# A nanobody against a Thermoprotei nucleotidyltransferase

The surface this nanobody covers on a Thermoprotei nucleotidyltransferase combines exposed hydrophobic and aromatic side chains with a cluster of acidic ones, spread over strands, helices and loops.

Target sequence: MAQTKEILKKIKKIILKVADEYGVEIDRIILFGSRARGDFEEHSDWDLLVVVKGHMNVKRKRELWYEIYRRINLPLDLLIVSYDDFERNRESVGFIYRYAIAEGRII

Starting nanobody: QVQLQESGGGLVQPGGSLRLSCAASGSISRIFFFGWYRQAPGKQREPVAISSKDGSTEYAEPVKGRFTISRDNAQNKVYLQMNSLKPEDTAVYYCWLLGRPGFSISWGQGTQVTVSS

Folding the sequences together gives this model.
Amino acid sequence: MAQTKEILKKIKKIILKVADEYGVEIDRIILFGSRARGDFEEHSDWDLLVVVKGHMNVKRKRELWYEIYRRINLPLDLLIVSYDDFERNRESVGFIYRYAIAEGRII
Amino acid sequence: QVQLQESGGGLVQPGGSLRLSCAASGSISRIFFFGWYRQAPGKQREPVAISSKDGSTEYAEPVKGRFTISRDNAQNKVYLQMNSLKPEDTAVYYCWLLGRPGFSISWGQGTQVTVSS
């Protein structure tokens, strides 16, 4: 959908800007849930998985999460994971990868 | 960090049922994904079931129709209901979850399920 694509561009731009301000490089952003499937309602959450490069402790993830969340004026449900954690569990949690890829979209 | 502890395993006859529980300790504000893996003797760990926060589920083919994943947010627990158990289901079962505030996958210690005559 054209409106969804424009909203996602804005979301991506904000996430990248905040990441840059924190000195953090983003590996990928995955949209999942009803917005990725196309069966959403108007007030449905925007479910995002943000993968950051390198290692990031919980405190920094929480700070980054809060800053992104407050700048995006949408019903946003955001999860931040490190690339190392994401890749380390790739083989062990193939379900998560397959589920996220089958349902989700990289934006 | 969230710590996970499985329970409910044991010895059961073929055709029987078990309900595995996974208790989460520590603060969990939102679970994005949770699931169960199993590892049989001499085999690699394999996925069993996954659920997302919106209730979408996926099951490994050998367990479809027999196993049901669920959760109880008030008690910080996730469950695996296992019906019509077969000897092939014998394994150590591990729960896992991914969510806030931990932002990384947490694994349980495992619980033994043995299906034998």

The structures are computed, and every verdict on binding is a prediction from a modeled interface score, never a measurement. Residues are numbered sequentially along each chain, without an antibody numbering scheme. Edits always belong to the binder, and each variant is made from, and compared with, the best design so far.

## CDR2 and the face around target Tyr99

What does S56G/E58L/I105D do, given that binder Ser56 hydrogen-bonds to target Tyr99, Glu58 meets target Phe95 and Arg98, and Ile105 rests on target Asn89? It is predicted to strengthen binding, and all three edits are carried forward. Gly56 and Asp105 make only glancing contact, while Leu58 lies against target Phe95, Arg98 and Tyr99. Covering this aromatic patch may be worth more than the old salt bridge to Arg98, though no edit is tested alone.

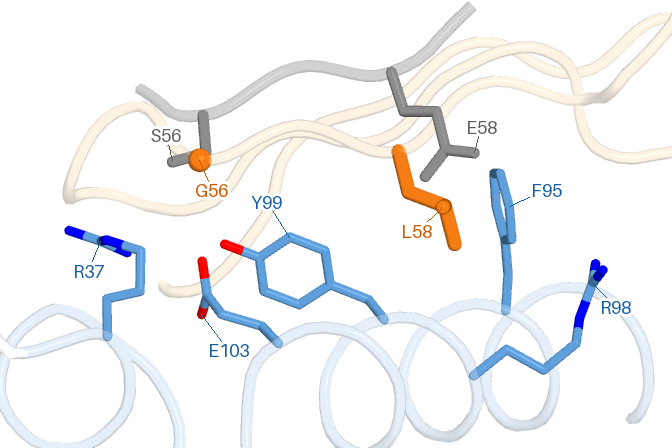
E58L and S56G near target Phe95, Arg98 and Tyr99, with old side chains gray, new ones orange and target residues blue. Only one of the repeated predictions is pictured each time, with dashes for its possible hydrogen bonds; the text follows the consensus of the predictions, so the two can differ.

Binder Gly56 and Thr57 only graze target Tyr99, so how does G56F/T57F fare? Predicted affinity decreases sharply. The variant has no reliable placement on the target, so crowding by the two rings is only a guess.

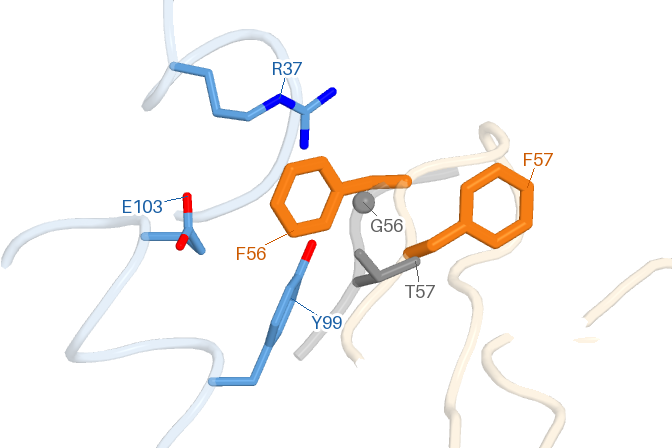
G56F and T57F beside target Arg37, Tyr99 and Glu103.

## The strand around target Asp77 and its flanks

What follows from F32K/L58A, where binder Phe32 covers target Asp77, Leu78 and Leu79, and Leu58 covers the aromatic patch? The variant scores below the best design so far. Lys32 forms salt bridges with target Asp47 and Asp77, but Ala58 hardly reaches target Phe95, and neighboring packing is lost. The new charge pairs apparently cannot repay that loss.

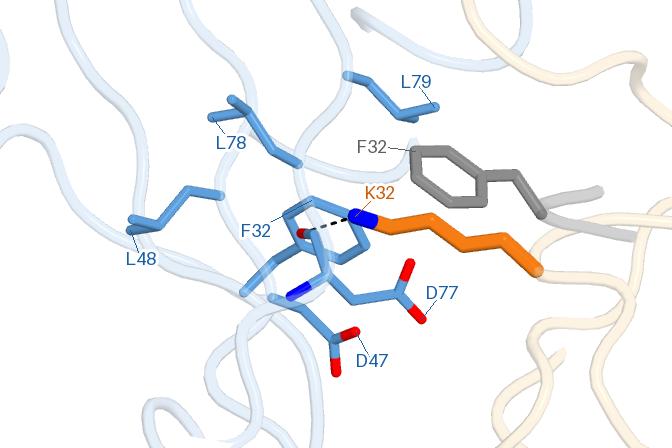
F32K among target Phe32, Asp47, Asp77 and Leu79.

How about F32V/R100S, which changes the same binder ring and the arginine paired with target Asp77? Predicted affinity is essentially unchanged, and neither edit is kept. Val32 still touches target Asp77 and Leu79, and Ser100 lies against target Trp65. Neither the ring nor that salt bridge seems essential.

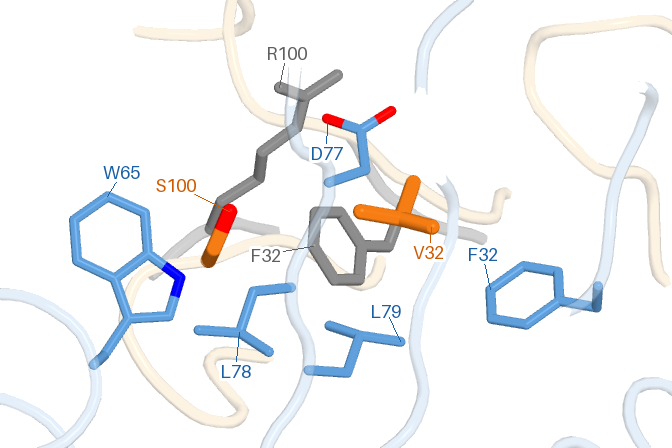
F32V and R100S near target Trp65, Asp77 and Leu79.

Binder Phe103 sits against target Lys61 and Asp85, while Gly56 and Asp105 barely reach the target. What does G56S/F103Y/D105E bring? It is predicted to weaken binding. The model cannot settle on a bound position, leaving no contacts to explain the loss.

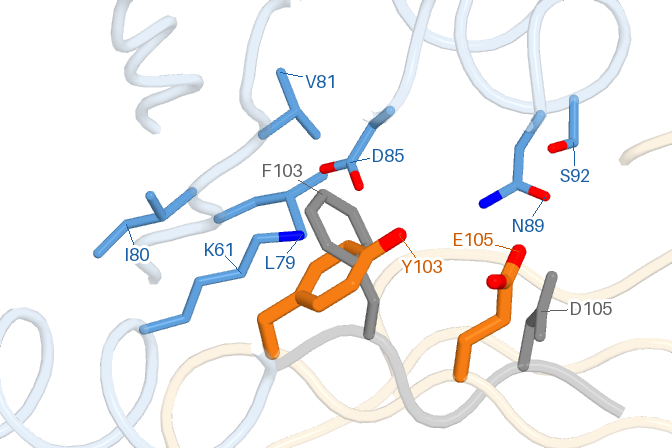
F103Y and D105E near target Lys61, Asp85, Asn89 and Ser92.

And F32A/F33Y/T57P, with binder Phe32 on the strand, Thr57 at the rim, and Phe33 nestled among target Phe32, Leu79, Ile96 and Tyr99? This variant is far inferior by the score, and its placement is uncertain. A hydroxyl in a hydrophobic pocket could be costly, as could a proline in CDR2, but the effects cannot be separated.

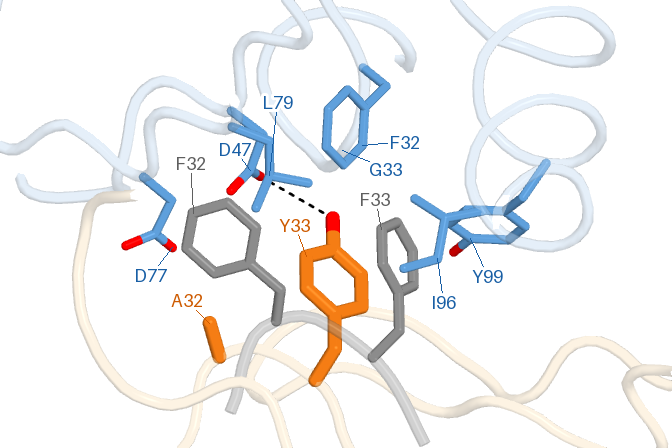
F33Y and F32A near target Phe32, Leu79, Ile96 and Tyr99.

Binder Lys53 pairs with target Asp45, Asp47 and Asp77, Asp54 bonds to the backbone of target Ser34, and Gly56 skims target Tyr99. Where does K53R/D54S/G56V lead? Predicted affinity decreases. Arg53 keeps all three salt bridges, but Ser54 loses the backbone bond. Val56 reaches Tyr99 while binder Ile50 and Leu58 give up contacts, suggesting that CDR2 sits less snugly.

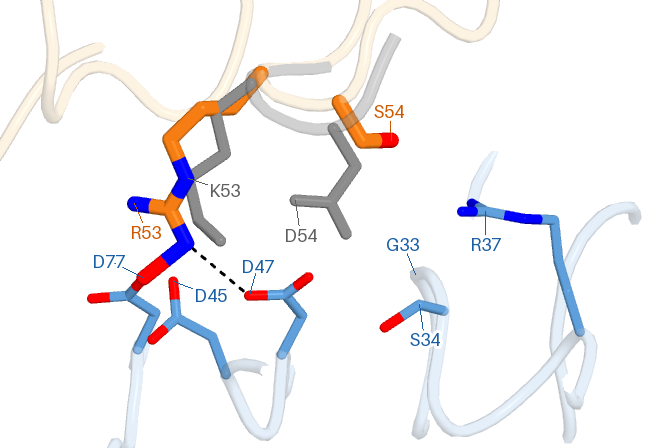
K53R and D54S near target Ser34, Arg37, Asp45, Asp47 and Asp77.

What happens when F33P/G56Q/L98R replaces the binder's pocket-filling Phe33, its peripheral Gly56, and Leu98, which leans on target Leu79? The variant scores far below the best design so far. No dependable complex emerges, though losing a ring and bringing a charge to hydrophobic surface are both plausible causes.

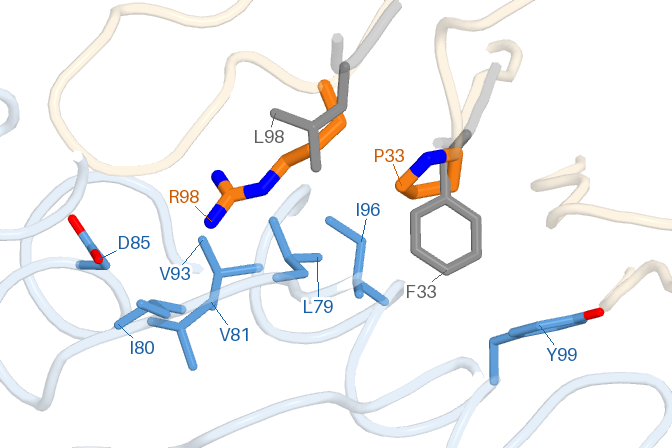
F33P and L98R, laid onto the earlier design's pose, near target Leu79, Ile96 and Tyr99.

## CDR3 and the neighboring CDR1

Binder Phe32 covers target Asp77 through Leu79, and Pro101 presses on target Arg62 and Trp65. What comes of F32A/P101G? Predicted affinity increases, and both edits are carried forward. The new residues touch the target only lightly, but binder Phe103 now packs against target Trp65. Trimming both positions may let CDR3 settle better. The result also suggests that Ala32 alone does not explain the earlier F32A/F33Y/T57P outcome.

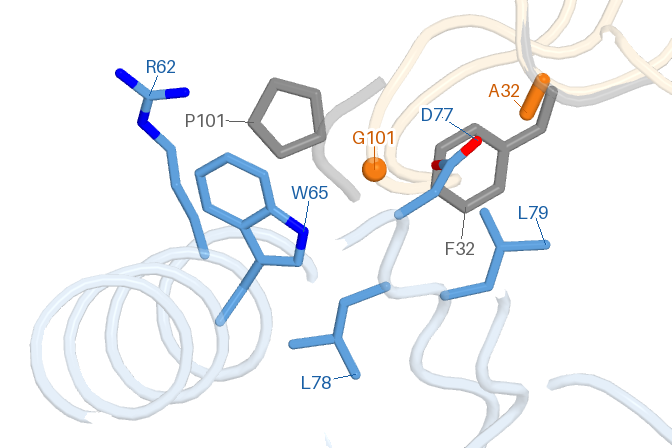
P101G and F32A near target Arg62, Trp65, Asp77 and Leu79.

Neither Gly99 nor Ser104 of the binder has a lasting target contact, so what does G99E/S104G do? The score stays about level, and the pair is set aside. Both positions remain off the target, and a regained salt bridge from binder Arg100 to target Asp77 brings no evident benefit.

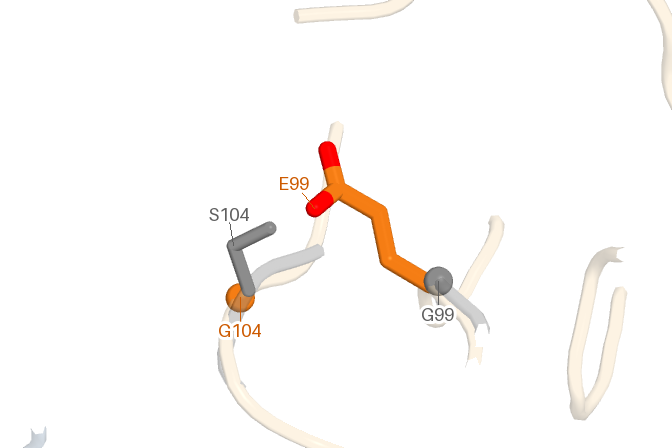
G99E and S104G, with no target residue close enough to be drawn.

What of A32N/S52A, where binder Ala32 brushes target Leu79 and Ser52 hydrogen-bonds to target Tyr99? Predicted binding holds steady, and the edits are not kept. Asn32 bonds to target Asp77, while Ala52 keeps its packing on Tyr99 without the hydrogen bond, so the changes may offset each other. The CDR3 backbone also gains bonds to target Ile80 and Arg90.

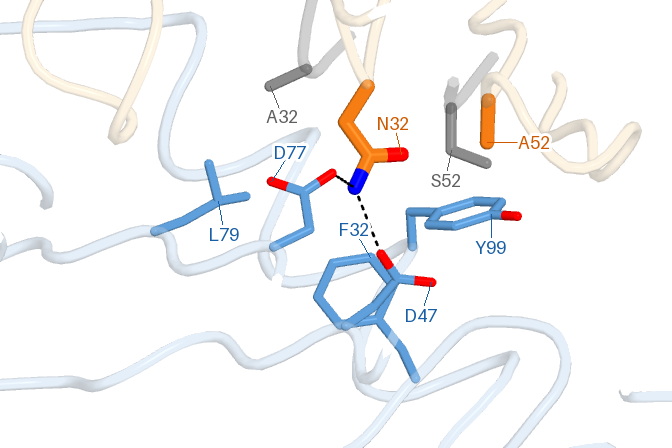
A32N and S52A near target Asp77, Leu79 and Tyr99.

How does F34V/S104G compare, when neither binder Phe34 nor Ser104 consistently touches the target? It is predicted to strengthen binding greatly, and both edits are carried forward. Val34 stays off the target, but the backbones of Gly102 and Gly104 bond to target Arg90, and that of Gly101 to target Ile80. Glycine may let the loop adopt this shape, with Val34 perhaps helping from within the nanobody. The explanation is incomplete, since S104G brings no gain alongside G99E, and two of these bonds also appear with A32N/S52A.

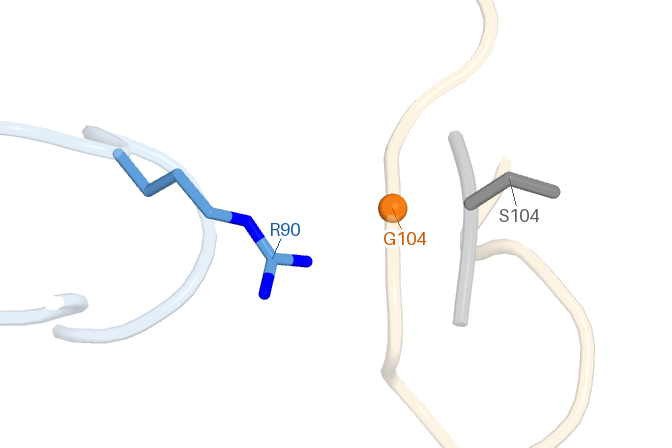
S104G beside target Arg90.

## The contacts from target Trp65 to Arg90

Binder Arg100 now rests on target Trp65, and Phe103 lies among target Val58, Lys61, Arg62 and Trp65. What is the effect of R100D/F103Y? Predicted affinity decreases steeply. Asp100 finds no partner, Tyr103 keeps only Val58 and Lys61, and both backbone bonds to target Arg90 disappear. Losing the hold on Trp65 may displace the loop.

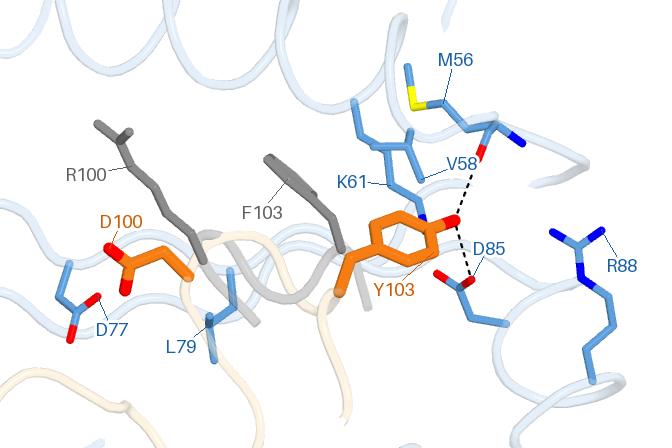
F103Y and R100D near target Val58, Lys61, Asp77 and Asp85.

What about L58V/F103A/D105E, with binder Leu58 on the aromatic patch, Phe103 against the Trp65 helix, and Asp105 now bonded to target Arg90 and Ser92? By the score it is greatly inferior, and the model offers no trustworthy arrangement. Three well-connected residues change together, so none can be singled out.

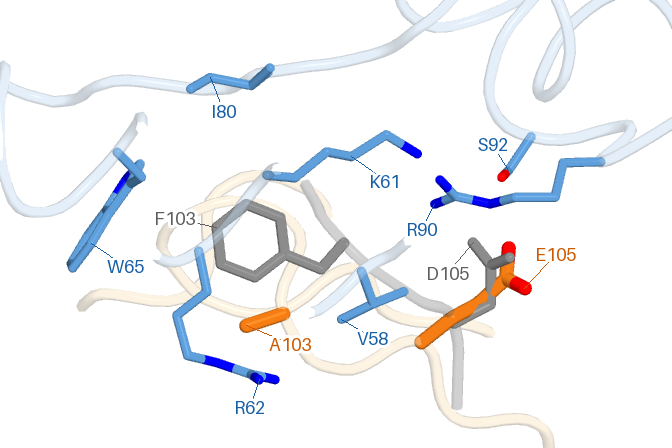
F103A and D105E, laid onto the earlier design's pose, near target Lys61, Trp65, Arg90 and Ser92.

Binder Arg30 just reaches target Asp45, Ala32 touches target Leu79, and Leu98 spans target Leu79 and Ile96. How does R30K/A32H/L98Y turn out? It is predicted to weaken binding considerably. Lys30 makes no stable contact, His32 bonds to target Asp77, and Tyr98 packs against target Val81, Val93 and Ile96. Yet three CDR3 links to target Arg90 vanish, perhaps because the added bulk shifts the loop.

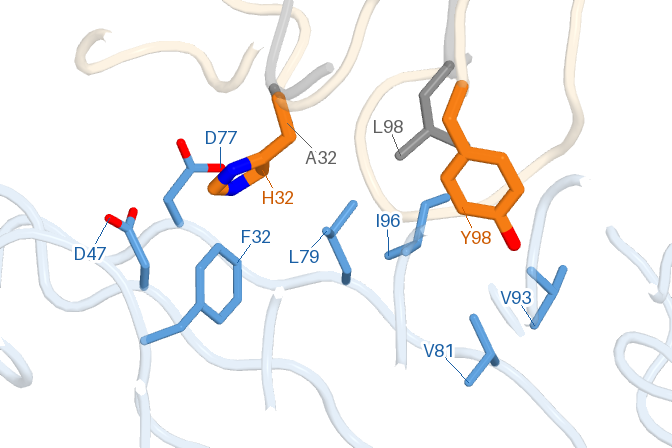
L98Y and A32H near target Asp77, Leu79, Val81 and Ile96.

What does L58H/G101P/D105I yield, given binder Leu58 on the aromatic patch, Gly101 bonded to target Ile80, and Asp105 holding target Arg90 and Ser92? The variant scores well below the best design so far. His58 loses target Arg98, Pro101 touches target Trp65 in place of the Ile80 bond, and Ile105 merely rests on Ser92. Proline restricts the backbone and isoleucine cannot form a salt bridge, so both probably undo the loop's polar attachments.

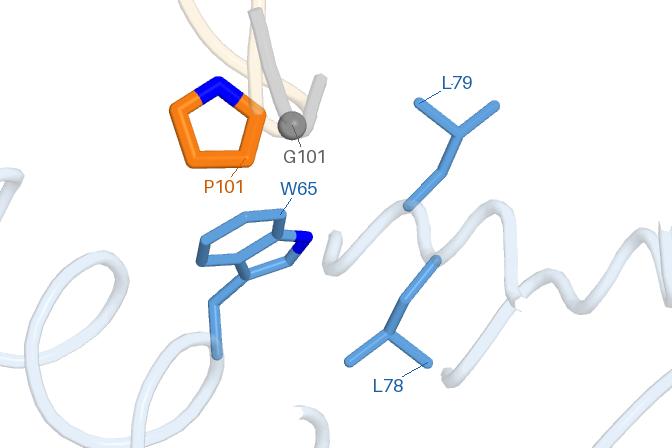
G101P near target Trp65, Leu78 and Leu79.

## The central pocket and the Arg90 edge

Binder Phe33 fills the hydrophobic pocket, while Arg30 and Tyr59 only brush target Asp45 and Phe95, respectively. What results from R30E/F33V/Y59F? There is a large decrease in predicted affinity. Glu30 and Phe59 stay clear of the target, Val33 scarcely reaches target Ile96, and binder Lys53 loses two salt bridges. An emptied pocket is a likely cause, though a new negative charge near the acidic cluster could contribute.

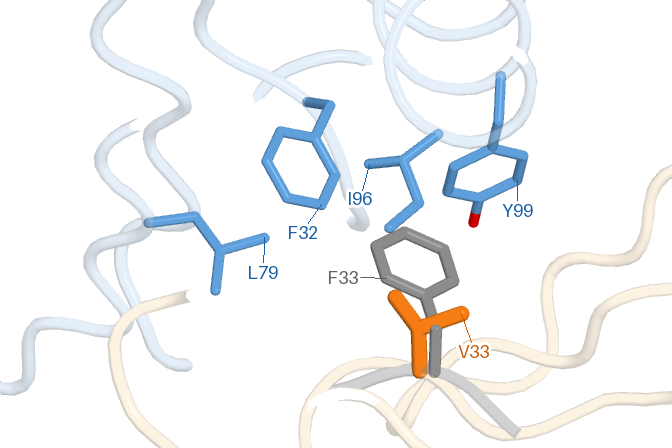
F33V among target Phe32, Leu79, Ile96 and Tyr99.

And how does G104S/D105T fare, where both binder residues hold target Arg90 and Asp105 also bonds to target Ser92? It is predicted to weaken binding substantially. Neither new residue keeps a steady contact, binder Gly102 releases Arg90, and binder Arg45 and Trp107 lose target Glu91. The flexible backbone and the adjacent negative charge seem to secure this edge together.

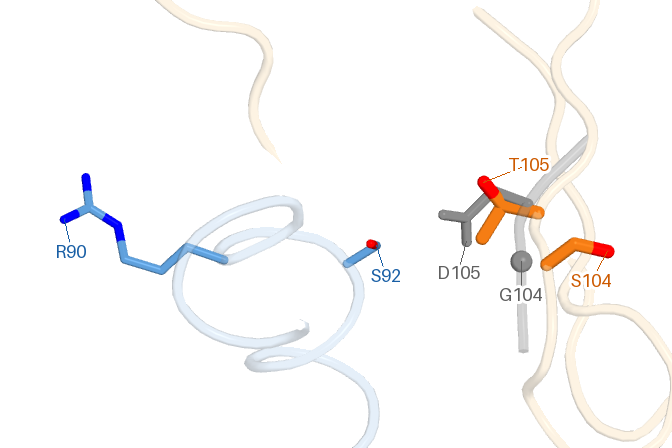
D105T and G104S near target Arg90 and Ser92.

## What this target wants

The best design overall carries F32A/F34V/S56G/E58L/P101G/S104G/D105 in place of the starting residues, the last arising from I105D. It scores far above the starting nanobody, and its interface is modeled with confidence.

Final nanobody: QVQLQESGGGLVQPGGSLRLSCAASGSISRIAFVGWYRQAPGKQREPVAISSKDGGTLYAEPVKGRFTISRDNAQNKVYLQMNSLKPEDTAVYYCWLLGRGGFGDSWGQGTQVTVSS

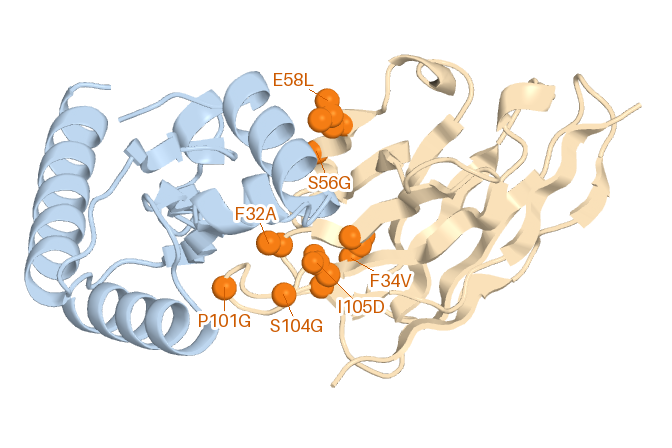
The whole final complex, with the target pale blue, the binder pale orange and side chains that differ from the start as orange spheres.

The predictions favor hydrophobic side chains at three sites: binder Phe33 and Leu98 over target Leu79 and Ile96, binder Ile50 and Leu58 over target Phe95 and Tyr99, and binder Phe103 against the helix bearing target Trp65. Around these, they favor a positive charge at binder position 53 facing target Asp45, Asp47 and Asp77, and aspartate at position 105 facing target Arg90 and Ser92.

They also favor a glycine-rich CDR3, with the backbone at binder positions 101, 102 and 104 bonding to target Ile80 and Arg90, along with small residues at 32 and 56 and valine at 34. Because edits come in groups, these preferences are inferences. The changes to avoid are replacing binder Phe33 or Phe103, even with tyrosine, shrinking Leu58, adding bulk at 56 or 98, and gaining contacts elsewhere at the cost of the hold on target Arg90.